User: One arginine stands out on the face I'm looking at: long, positively charged, and lying where a binder could cradle it. The target is a response regulator from Phenylobacterium, possibly just one domain of it, and the binder is a 93-residue miniprotein.

Target sequence: MGRVLVVEDDHAICAFITDVLEEAGLETVCVQTDRAAYAVLATSPTFRALVLDINLGSGTTGYDVGRFARQAIPDLPVIYMSGETSESSFEAFGVSDSEFLAKPFTRDELLSALRKHEARTLTQTEGP

Starting binder sequence: MSKEEIIAMAKEIRRQKIEIMDSLFGGGDEEAMEAFFSDSEEGKDILAQYNAQQRLNEIFDLDDFTEEELASFLDGMQTFYERLLDFIEEKLQ

Predicted structure:
Amino acid sequence: MGRVLVVEDDHAICAFITDVLEEAGLETVCVQTDRAAYAVLATSPTFRALVLDINLGSGTTGYDVGRFARQAIPDLPVIYMSGETSESSFEAFGVSDSEFLAKPFTRDELLSALRKHEARTLTQTEGP
Amino acid sequence: MSKEEIIAMAKEIRRQKIEIMDSLFGGGDEEAMEAFFSDSEEGKDILAQYNAQQRLNEIFDLDDFTEEELASFLDGMQTFYERLLDFIEEKLQ
């Protein structure tokens, strides 16, 4: 069983996400920068999902991290978070079969996004 | 271990990985390399991670990382290297 990787520079948001996911039985790893996320993704193939802030504050965007993640771990479920409600940029730049989660979000909204991605992944394996 | 020592160890592991891949696939035969790894899900995962590590070295200077980030990265690289060697050994039996 893989862990959930969380990329978020706000420690309070990391703590919230960690508490929600651990109550649901999911172990988390939280990193605060794009470079840390790249390093972890390149060396740890066992992540179950990636929860990723689009705005990481240091030059590259969460969209760049999401594309790298799918190259390093094919079919990795990706959920993008944004406080700016950038749904059009998500449609333009988000990786295929990913989810968007507007901040602030509830416990149920986070868990629903994770479950929705798992269901979508199963339907892809049944394609022609 | 100092930051400089961690970086030096990470570069040495990278060198060892490249040397082994060159030894097996001589001069960058990408089709042979992909065929060797792509027979199984584990092999596909290993190849994807190997390629991602090469891209990471093109994107970032390790000096930009904190010591804590580098220590975690080094640990991950050592674990990956062992997994790569085990895969190769088992497949070549």

What holds the two together at the outset?

Model: That arginine is the target's Arg35. In the starting model, binder Glu69 forms a salt bridge with it, while binder Phe60 and Phe65 pack against it. Nearby, the binder's third helix runs along target residues Leu41 to Pro45 and the Phe68 to Ala72 stretch, and its fourth helix covers Ala39 and Thr43. Everything here, poses and outcomes alike, is computed; no experiment has checked it.

User: Start with helix 4 of the binder. Might the p.Ser72Ile variant be expected to bind the target more poorly?

Model: No; it is predicted to bind better, so it becomes the baseline. Ser72 has no steady contact with the target, and Ile72 only grazes target Val40. Binder Gln49 also gains packing on Ala42. The added nonpolar surface may help, but such small contact changes don't fully explain the gain.

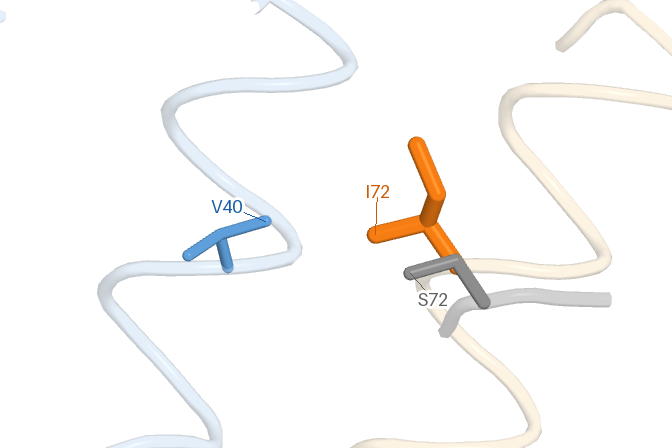
p.Ser72Ile near target Val40, with the old side chain gray, the new one orange and the target blue. Each close-up shows one of several predicted models, with close polar atoms joined by dashes; the discussion ignores those that don't recur across predictions.

User: Further along that helix, could you check whether p.Arg83Ile gives the target a stronger partner than the baseline?

Model: No, a much weaker one is predicted, and the baseline stands. Arg83 packs on target Pro45, whereas Ile83 has no steady contact. Gln49 picks up a hydrogen bond to the backbone of Ala72 but loses its packing on Ala42 and Thr43. Isoleucine is shorter than arginine, which probably costs the reach to Pro45.

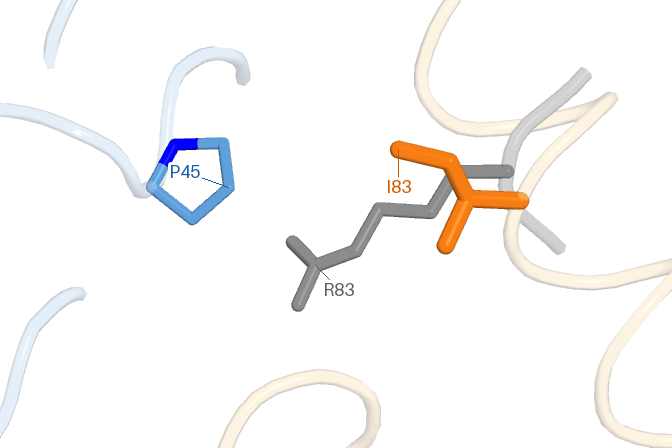
p.Arg83Ile beside target Pro45.

User: Is p.Gln49Val + p.Arg83Ala, one replacement on helix 3 and one on helix 4, likely to make the binder stickier toward the target?

Model: No, it is likely to be far less sticky, so neither replacement is kept. In the baseline, Gln49 hydrogen-bonds to the backbone of Leu41 and packs on Ala42, Thr43 and Pro45, while Arg83 covers Pro45. The variant's placement is too uncertain to read new contacts. Losing arginine's length may again matter, but the pair can't be separated.

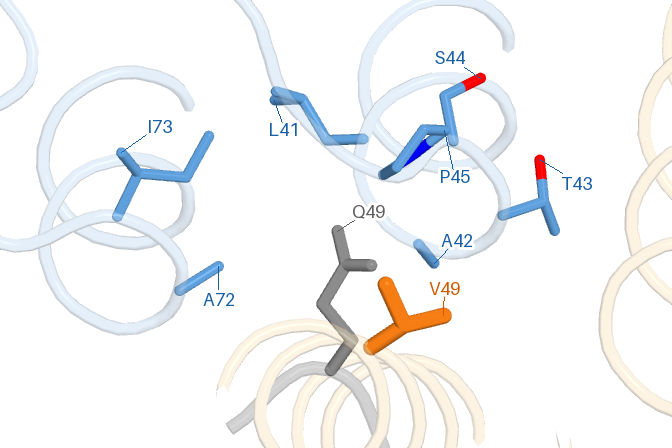
p.Gln49Val from the paired variant, among target residues Leu41 to Pro45, Ala72 and Ile73.

User: Staying on helix 3, might the p.Ala48Pro + p.Ala52Val variant be expected to bind more poorly?

Model: Yes, much poorer binding is expected, and the baseline is unchanged. Ala48 packs on target Pro74, and Ala52 sits against Ala42, Phe68 and Ala72. The model gives no trustworthy pose for the variant. Proline tends to disrupt helices, so it is a plausible culprit, though valine's extra bulk at 52 could also contribute.

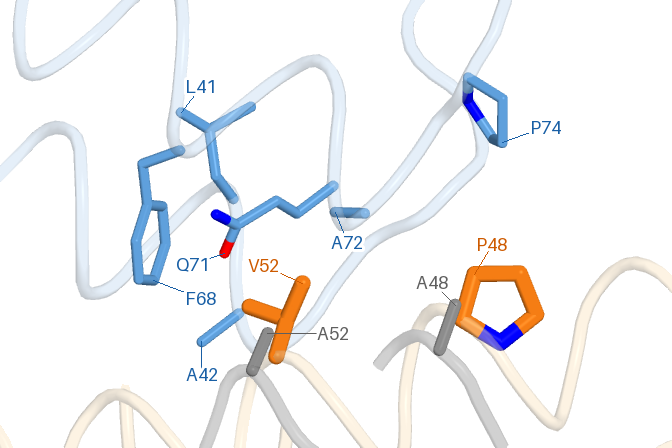
p.Ala48Pro and p.Ala52Val, with target residues including Ala42, Phe68, Ala72 and Pro74.

User: Now the loop. Does p.Phe60Leu + p.Arg83Asn look like a stronger partner for the target than the baseline?

Model: No, a weaker one is predicted, and both replacements are dropped. Phe60 packs on target Arg35 and Tyr38, and Arg83 on Pro45; Leu60 and Asn83 hold nothing steadily. Met77 gains packing on Thr43, but Gln49 loses its own there, and Arg55 loses its hydrogen bond to and packing on Gln71. Leucine's lack of an aromatic ring may be part of the cost.

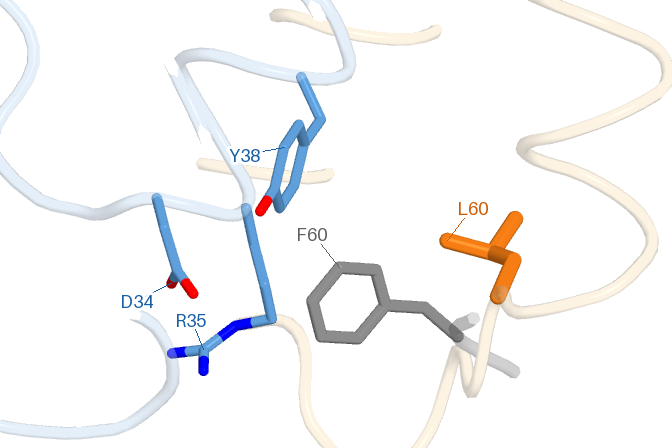
p.Phe60Leu from the paired variant, near target Asp34, Arg35 and Tyr38.

User: Is p.Ala48Arg + p.Phe65Trp, on helix 3 and in the loop, likely to make the binder stickier?

Model: Yes, likely stickier, and both replacements are carried forward. Arg48 packs on target Ala72, where Ala48 had packed on Pro74. Trp65 keeps Phe65's packing on Arg35 and extends it to Ala39; Met77 also packs on Thr43. Against that, Gln49 loses its hydrogen bond to the Leu41 backbone and its packing on Thr43 and Pro45. The larger aromatic surface at 65 is a likely help, but the two replacements weren't tested apart.

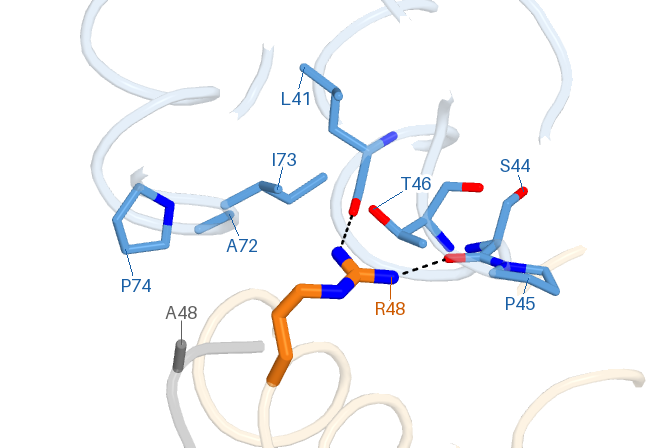
p.Ala48Arg from the paired variant, near target residues including Ala72, Ile73 and Pro74.

User: Gln53 lies mid-interface on helix 3. Might the p.Gln53Ile variant be expected to bind more poorly?

Model: Yes, far poorer binding is predicted, so Gln53 stays. Both side chains pack on target Ala42 and Thr43. What disappears is glutamine's hydrogen bond to the backbone of Ala42. Isoleucine's side chain can't form one, which probably accounts for much of the loss.

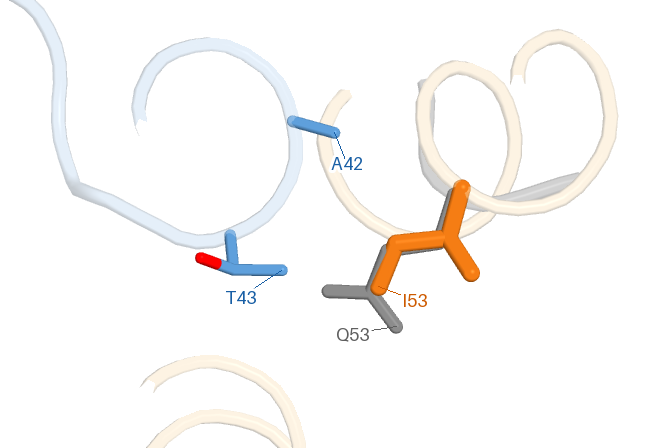
p.Gln53Ile against target Ala42 and Thr43.

User: Could you check p.Phe60Leu + p.Arg83Val as well: a stronger partner than the current baseline?

Model: No, a much weaker one by prediction, and the baseline holds. Here Phe60 packs on target Tyr38, and Arg83 makes only marginal contact with Pro45. No reliable pose emerges for the variant. Missing aromatic surface at 60 and a shorter side chain at 83 are both possible reasons, and this pair doesn't divide the blame.

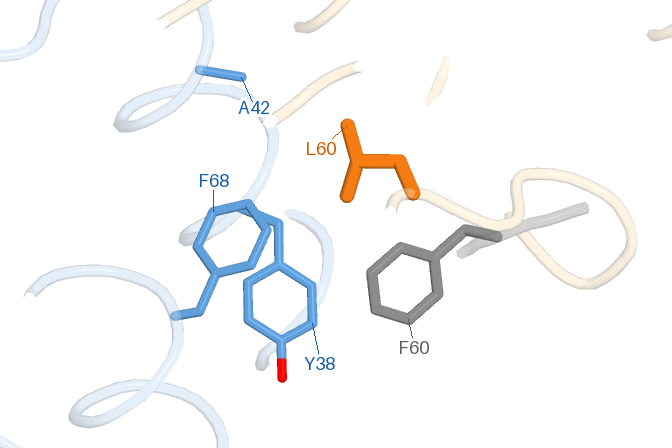
p.Phe60Leu from the paired variant, near target Tyr38, Ala42 and Phe68.

User: Is p.Trp65Gln + p.Gly76His, in the loop and on helix 4, likely to make the binder stickier?

Model: No, likely far less sticky, and neither replacement is retained. Trp65 packs on target Arg35 and Ala39, while Gly76 lies just within touch of Thr43. The variant can't be placed with confidence. Glutamine has no aromatic ring to cover those residues, a plausible loss, though histidine's bulk in place of glycine may matter too.

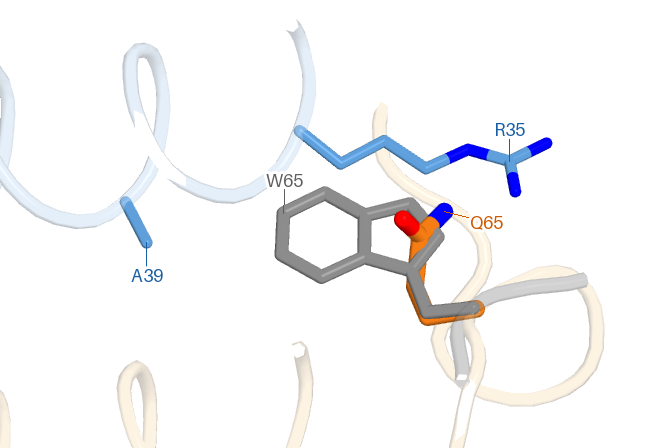
p.Trp65Gln from the paired variant, laid onto the earlier design's pose near target Arg35 and Ala39.

User: Might the p.Lys17Ser + p.Gln49Ile variant, on helices 1 and 3, be expected to bind more poorly?

Model: No; better binding is predicted, and both replacements join the baseline. Residue 17 has no steady target contact before or after. Gln49 hydrogen-bonds to the backbone of Thr43 and Ser44 and packs on Ser44; Ile49 gives up those bonds but packs on both residues. Elsewhere, Asp45 and Arg48 gain hydrogen bonds to Thr46, and Leu56 packs on Ala42, while Gln53 loses packing on Thr43. Nonpolar packing at 49 may help, but the pair leaves credit unassigned.

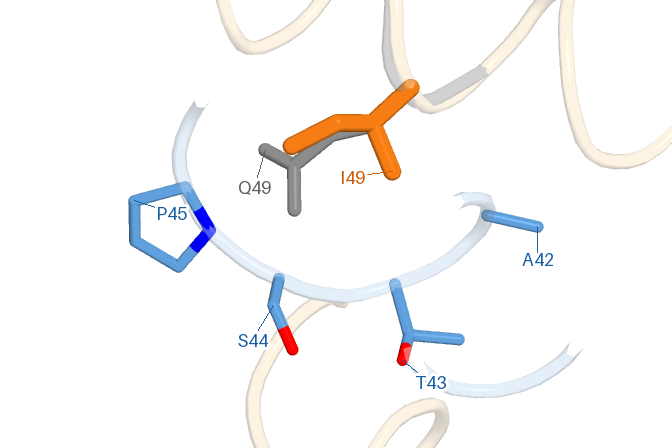
p.Gln49Ile from the paired variant, near target Ala42, Thr43, Ser44 and Pro45.

User: Does p.Ile49Val + p.Phe73Leu, trimming helices 3 and 4, make a stronger partner than the baseline?

Model: No, an equivalent one is predicted, so the baseline remains. Val49 keeps packing on target Thr43 but not Ser44. Leu73 keeps Phe73's contact with Ala39 but not Thr43. Arg83 regains packing on Pro45, which may offset some of the loss. All the new side chains remain nonpolar.

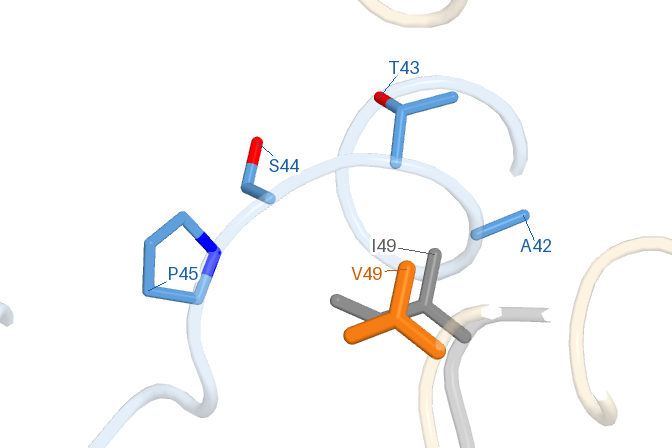
p.Ile49Val from the paired variant, near target Ala42, Thr43, Ser44 and Pro45.

User: Back to the arginine's partner. Is p.Arg55Met + p.Glu69Asp likely to make the binder stickier?

Model: No, likely unchanged, and the baseline is kept. Met55 swaps Arg55's hydrogen bond to target Gln71 for packing on Phe68, while still packing on Gln71. Asp69 keeps the hydrogen bond to Thr33 and packs on Thr33, Arg35 and Ala36, but the salt bridge with Arg35 is gone. Hydrogen bonds from Asp45 and Arg48 to Thr46, and from the Asp64 backbone to Arg35, also vanish, while Phe60 packs on Arg35. New packing may balance the lost polar contacts.

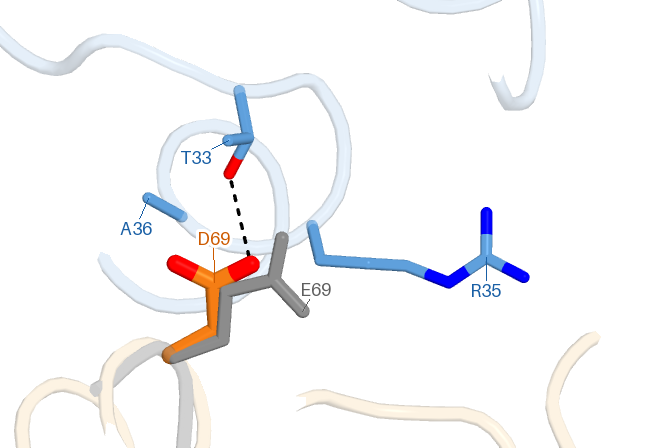
p.Glu69Asp from the paired variant, near target Thr33, Arg35 and Ala36.

User: Might the p.Ile49His + p.Asp64Glu variant, on helix 3 and in the loop, be expected to bind more poorly?

Model: Yes, poorer binding is expected, and neither replacement is adopted. Yet His49 packs on target residues Ala42 to Pro45 and hydrogen-bonds to the Ser44 backbone, and Glu64 adds a salt bridge with Arg35 to the existing backbone hydrogen bond. Arg83 also packs on Pro45. The losses are Arg48's hydrogen bond to Thr46 and packing on Ile73, plus Leu56's packing on Ala42. The contacts alone don't explain this result.

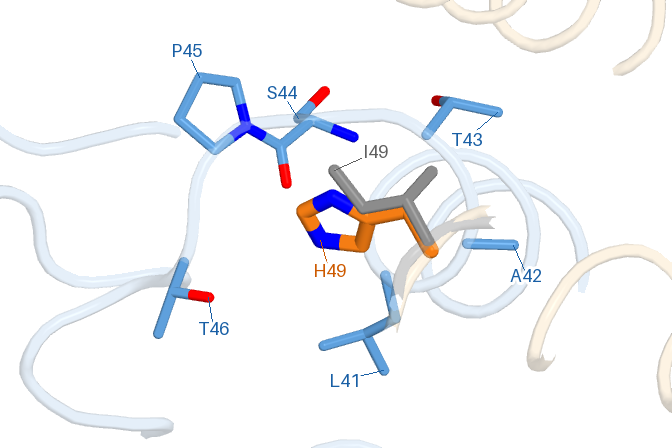
p.Ile49His from the paired variant, near target residues Leu41 to Thr46.

User: What about keeping the charge at 48: does p.Arg48Lys give the target a stronger partner?

Model: No, a far weaker one is predicted, so Arg48 stays. It hydrogen-bonds to target Thr46 and packs on Ala72 and Ile73; Lys48 merely skims Ala72. Asp45 also loses its hydrogen bond to the Thr46 backbone. Since both side chains are positive, charge alone evidently isn't enough in the model.

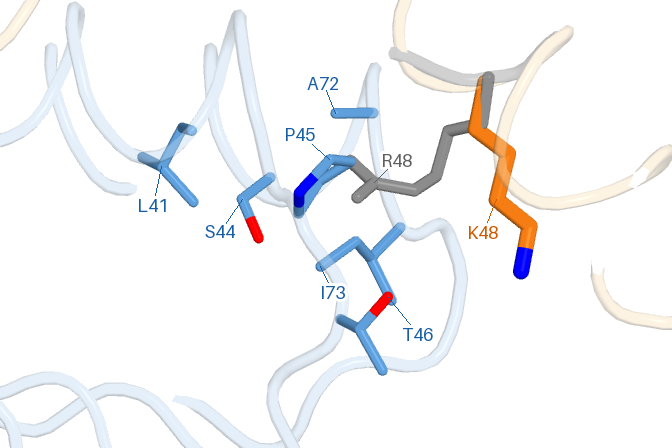
p.Arg48Lys near target residues including Thr46, Ala72 and Ile73.

User: Is p.Asp64Val + p.Gly76Val, in the loop and on helix 4, likely to make the binder stickier?

Model: No, likely much less sticky, and the baseline is unaltered. Asp64 reaches target Arg35 through its own backbone, so the lost side chain doesn't obviously explain the drop. Gly76 sits close to Thr43, where valine's bulk may crowd the interface. With no dependable pose, that remains a guess.

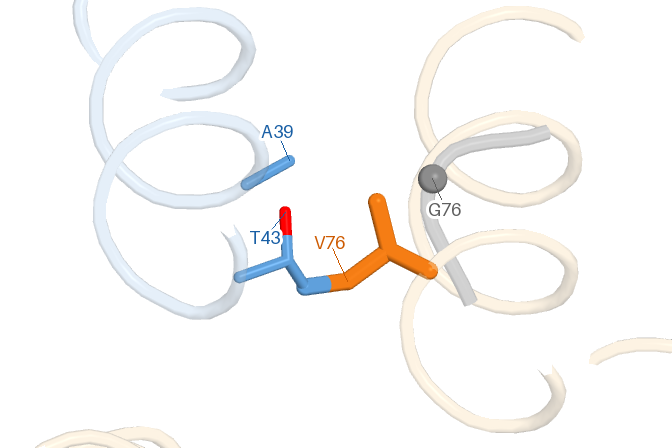
p.Gly76Val from the paired variant, near target Ala39 and Thr43.

User: Might the p.Arg55Trp + p.Phe80Leu variant be expected to bind more poorly?

Model: Yes, much poorer binding is predicted, and both original residues stay. On helix 3, Arg55 hydrogen-bonds to and packs on target Gln71; on helix 4, Phe80 has only a slight contact with Thr43. The variant has no trustworthy pose. Tryptophan's bulk may fit badly at 55, but the leucine can't be cleared.

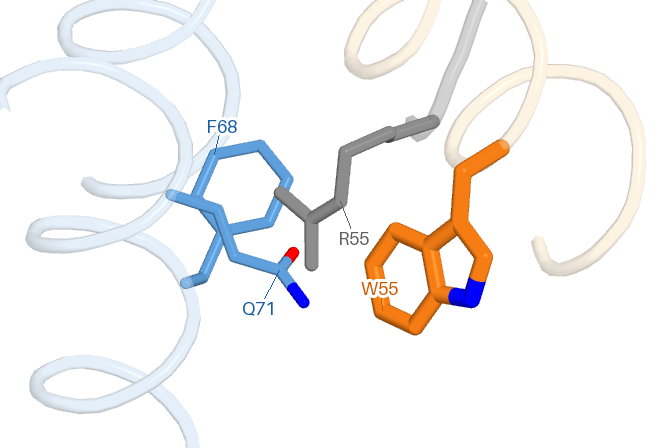
p.Arg55Trp from the paired variant, near target Phe68 and Gln71.

User: Does p.Gln53Asp + p.Arg55Pro, both on helix 3, look like a stronger partner than the baseline?

Model: No, a far weaker one in the predictions, and the baseline stays put. Gln53's hydrogen bond to the Ala42 backbone and packing on Ala42 disappear, as do Arg55's contacts with target Gln71. Neither new residue holds the target steadily, and Ala52 loses Ala42 too. Proline probably disturbs the helix, though aspartate may add its own cost.

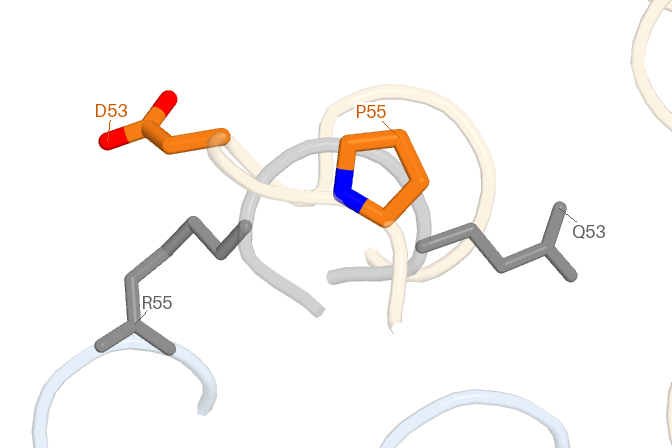
p.Gln53Asp and p.Arg55Pro, with the old binder laid onto the new pose and no target residue close enough to draw.

User: Is p.Leu56Tyr + p.Asp64Ile, on helix 3 and in the loop, likely to make the binder stickier?

Model: No, likely far less sticky, and neither replacement is kept. Leu56 packs on target Tyr38, Ala42 and Phe68, and the Asp64 backbone hydrogen-bonds to Arg35. No reliable pose is available for the variant. Tyrosine is larger and more polar than leucine, so it may suit that largely nonpolar patch poorly, but isoleucine at 64 may share the blame.

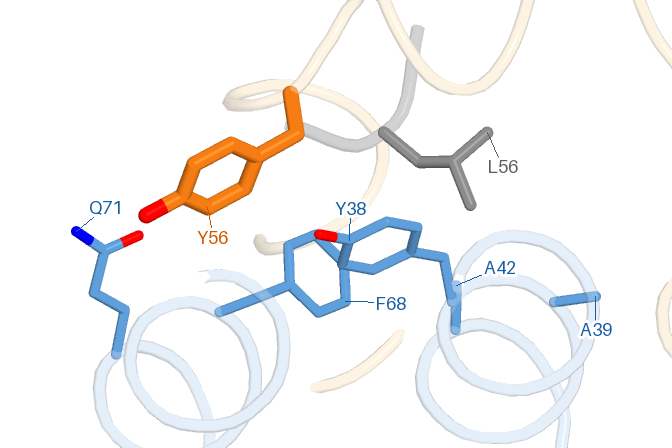
p.Leu56Tyr from the paired variant, laid onto the earlier design's pose near target residues including Tyr38, Ala42 and Phe68.

User: Which design finishes as the overall best?

Model: The one carrying p.Lys17Ser, p.Ala48Arg, p.Gln49Ile, p.Phe65Trp and p.Ser72Ile. It is predicted to bind far better than the starting design.

Final binder sequence: MSKEEIIAMAKEIRRQSIEIMDSLFGGGDEEAMEAFFSDSEEGKDILRIYNAQQRLNEIFDLDDWTEEELAIFLDGMQTFYERLLDFIEEKLQ

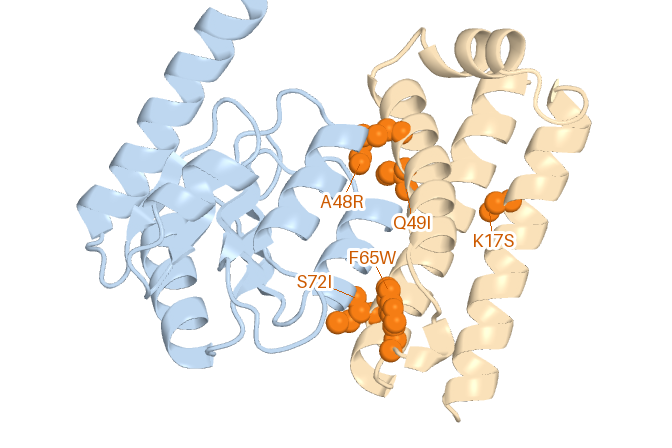
The whole final complex, target pale blue and binder pale orange, with side chains that differ from the start shown as orange spheres.

User: So what does this target want from a binder?

Model: The predictions favor an aromatic pair in the loop, Phe60 and Trp65, over target Arg35, Tyr38 and Ala39, with an acidic residue at 69 facing Arg35 and Thr33. Glutamate and aspartate look interchangeable at 69, though aspartate was tried only alongside another replacement.

On helix 3, Gln53 should keep its hydrogen bond to the Ala42 backbone, and position 48 favors arginine, not lysine, beside Thr46, Ala72 and Ile73. Position 49 seems to suit isoleucine or valine against Thr43, with histidine less promising. Leu56 fits the nonpolar patch around Tyr38, Ala42 and Phe68. Position 55 may accept arginine or methionine near Gln71.

On helix 4, isoleucine is favored at 72 and a long arginine at 83, where every shorter replacement tried goes with weaker predicted binding. Position 73 may accept phenylalanine or leucine.

What to avoid is proline within helix 3 and, more tentatively, bulk at Gly76 or Ala52, since those came only in pairs. Nor should contacts simply be tallied: the histidine variant gains several and is still predicted to bind less well.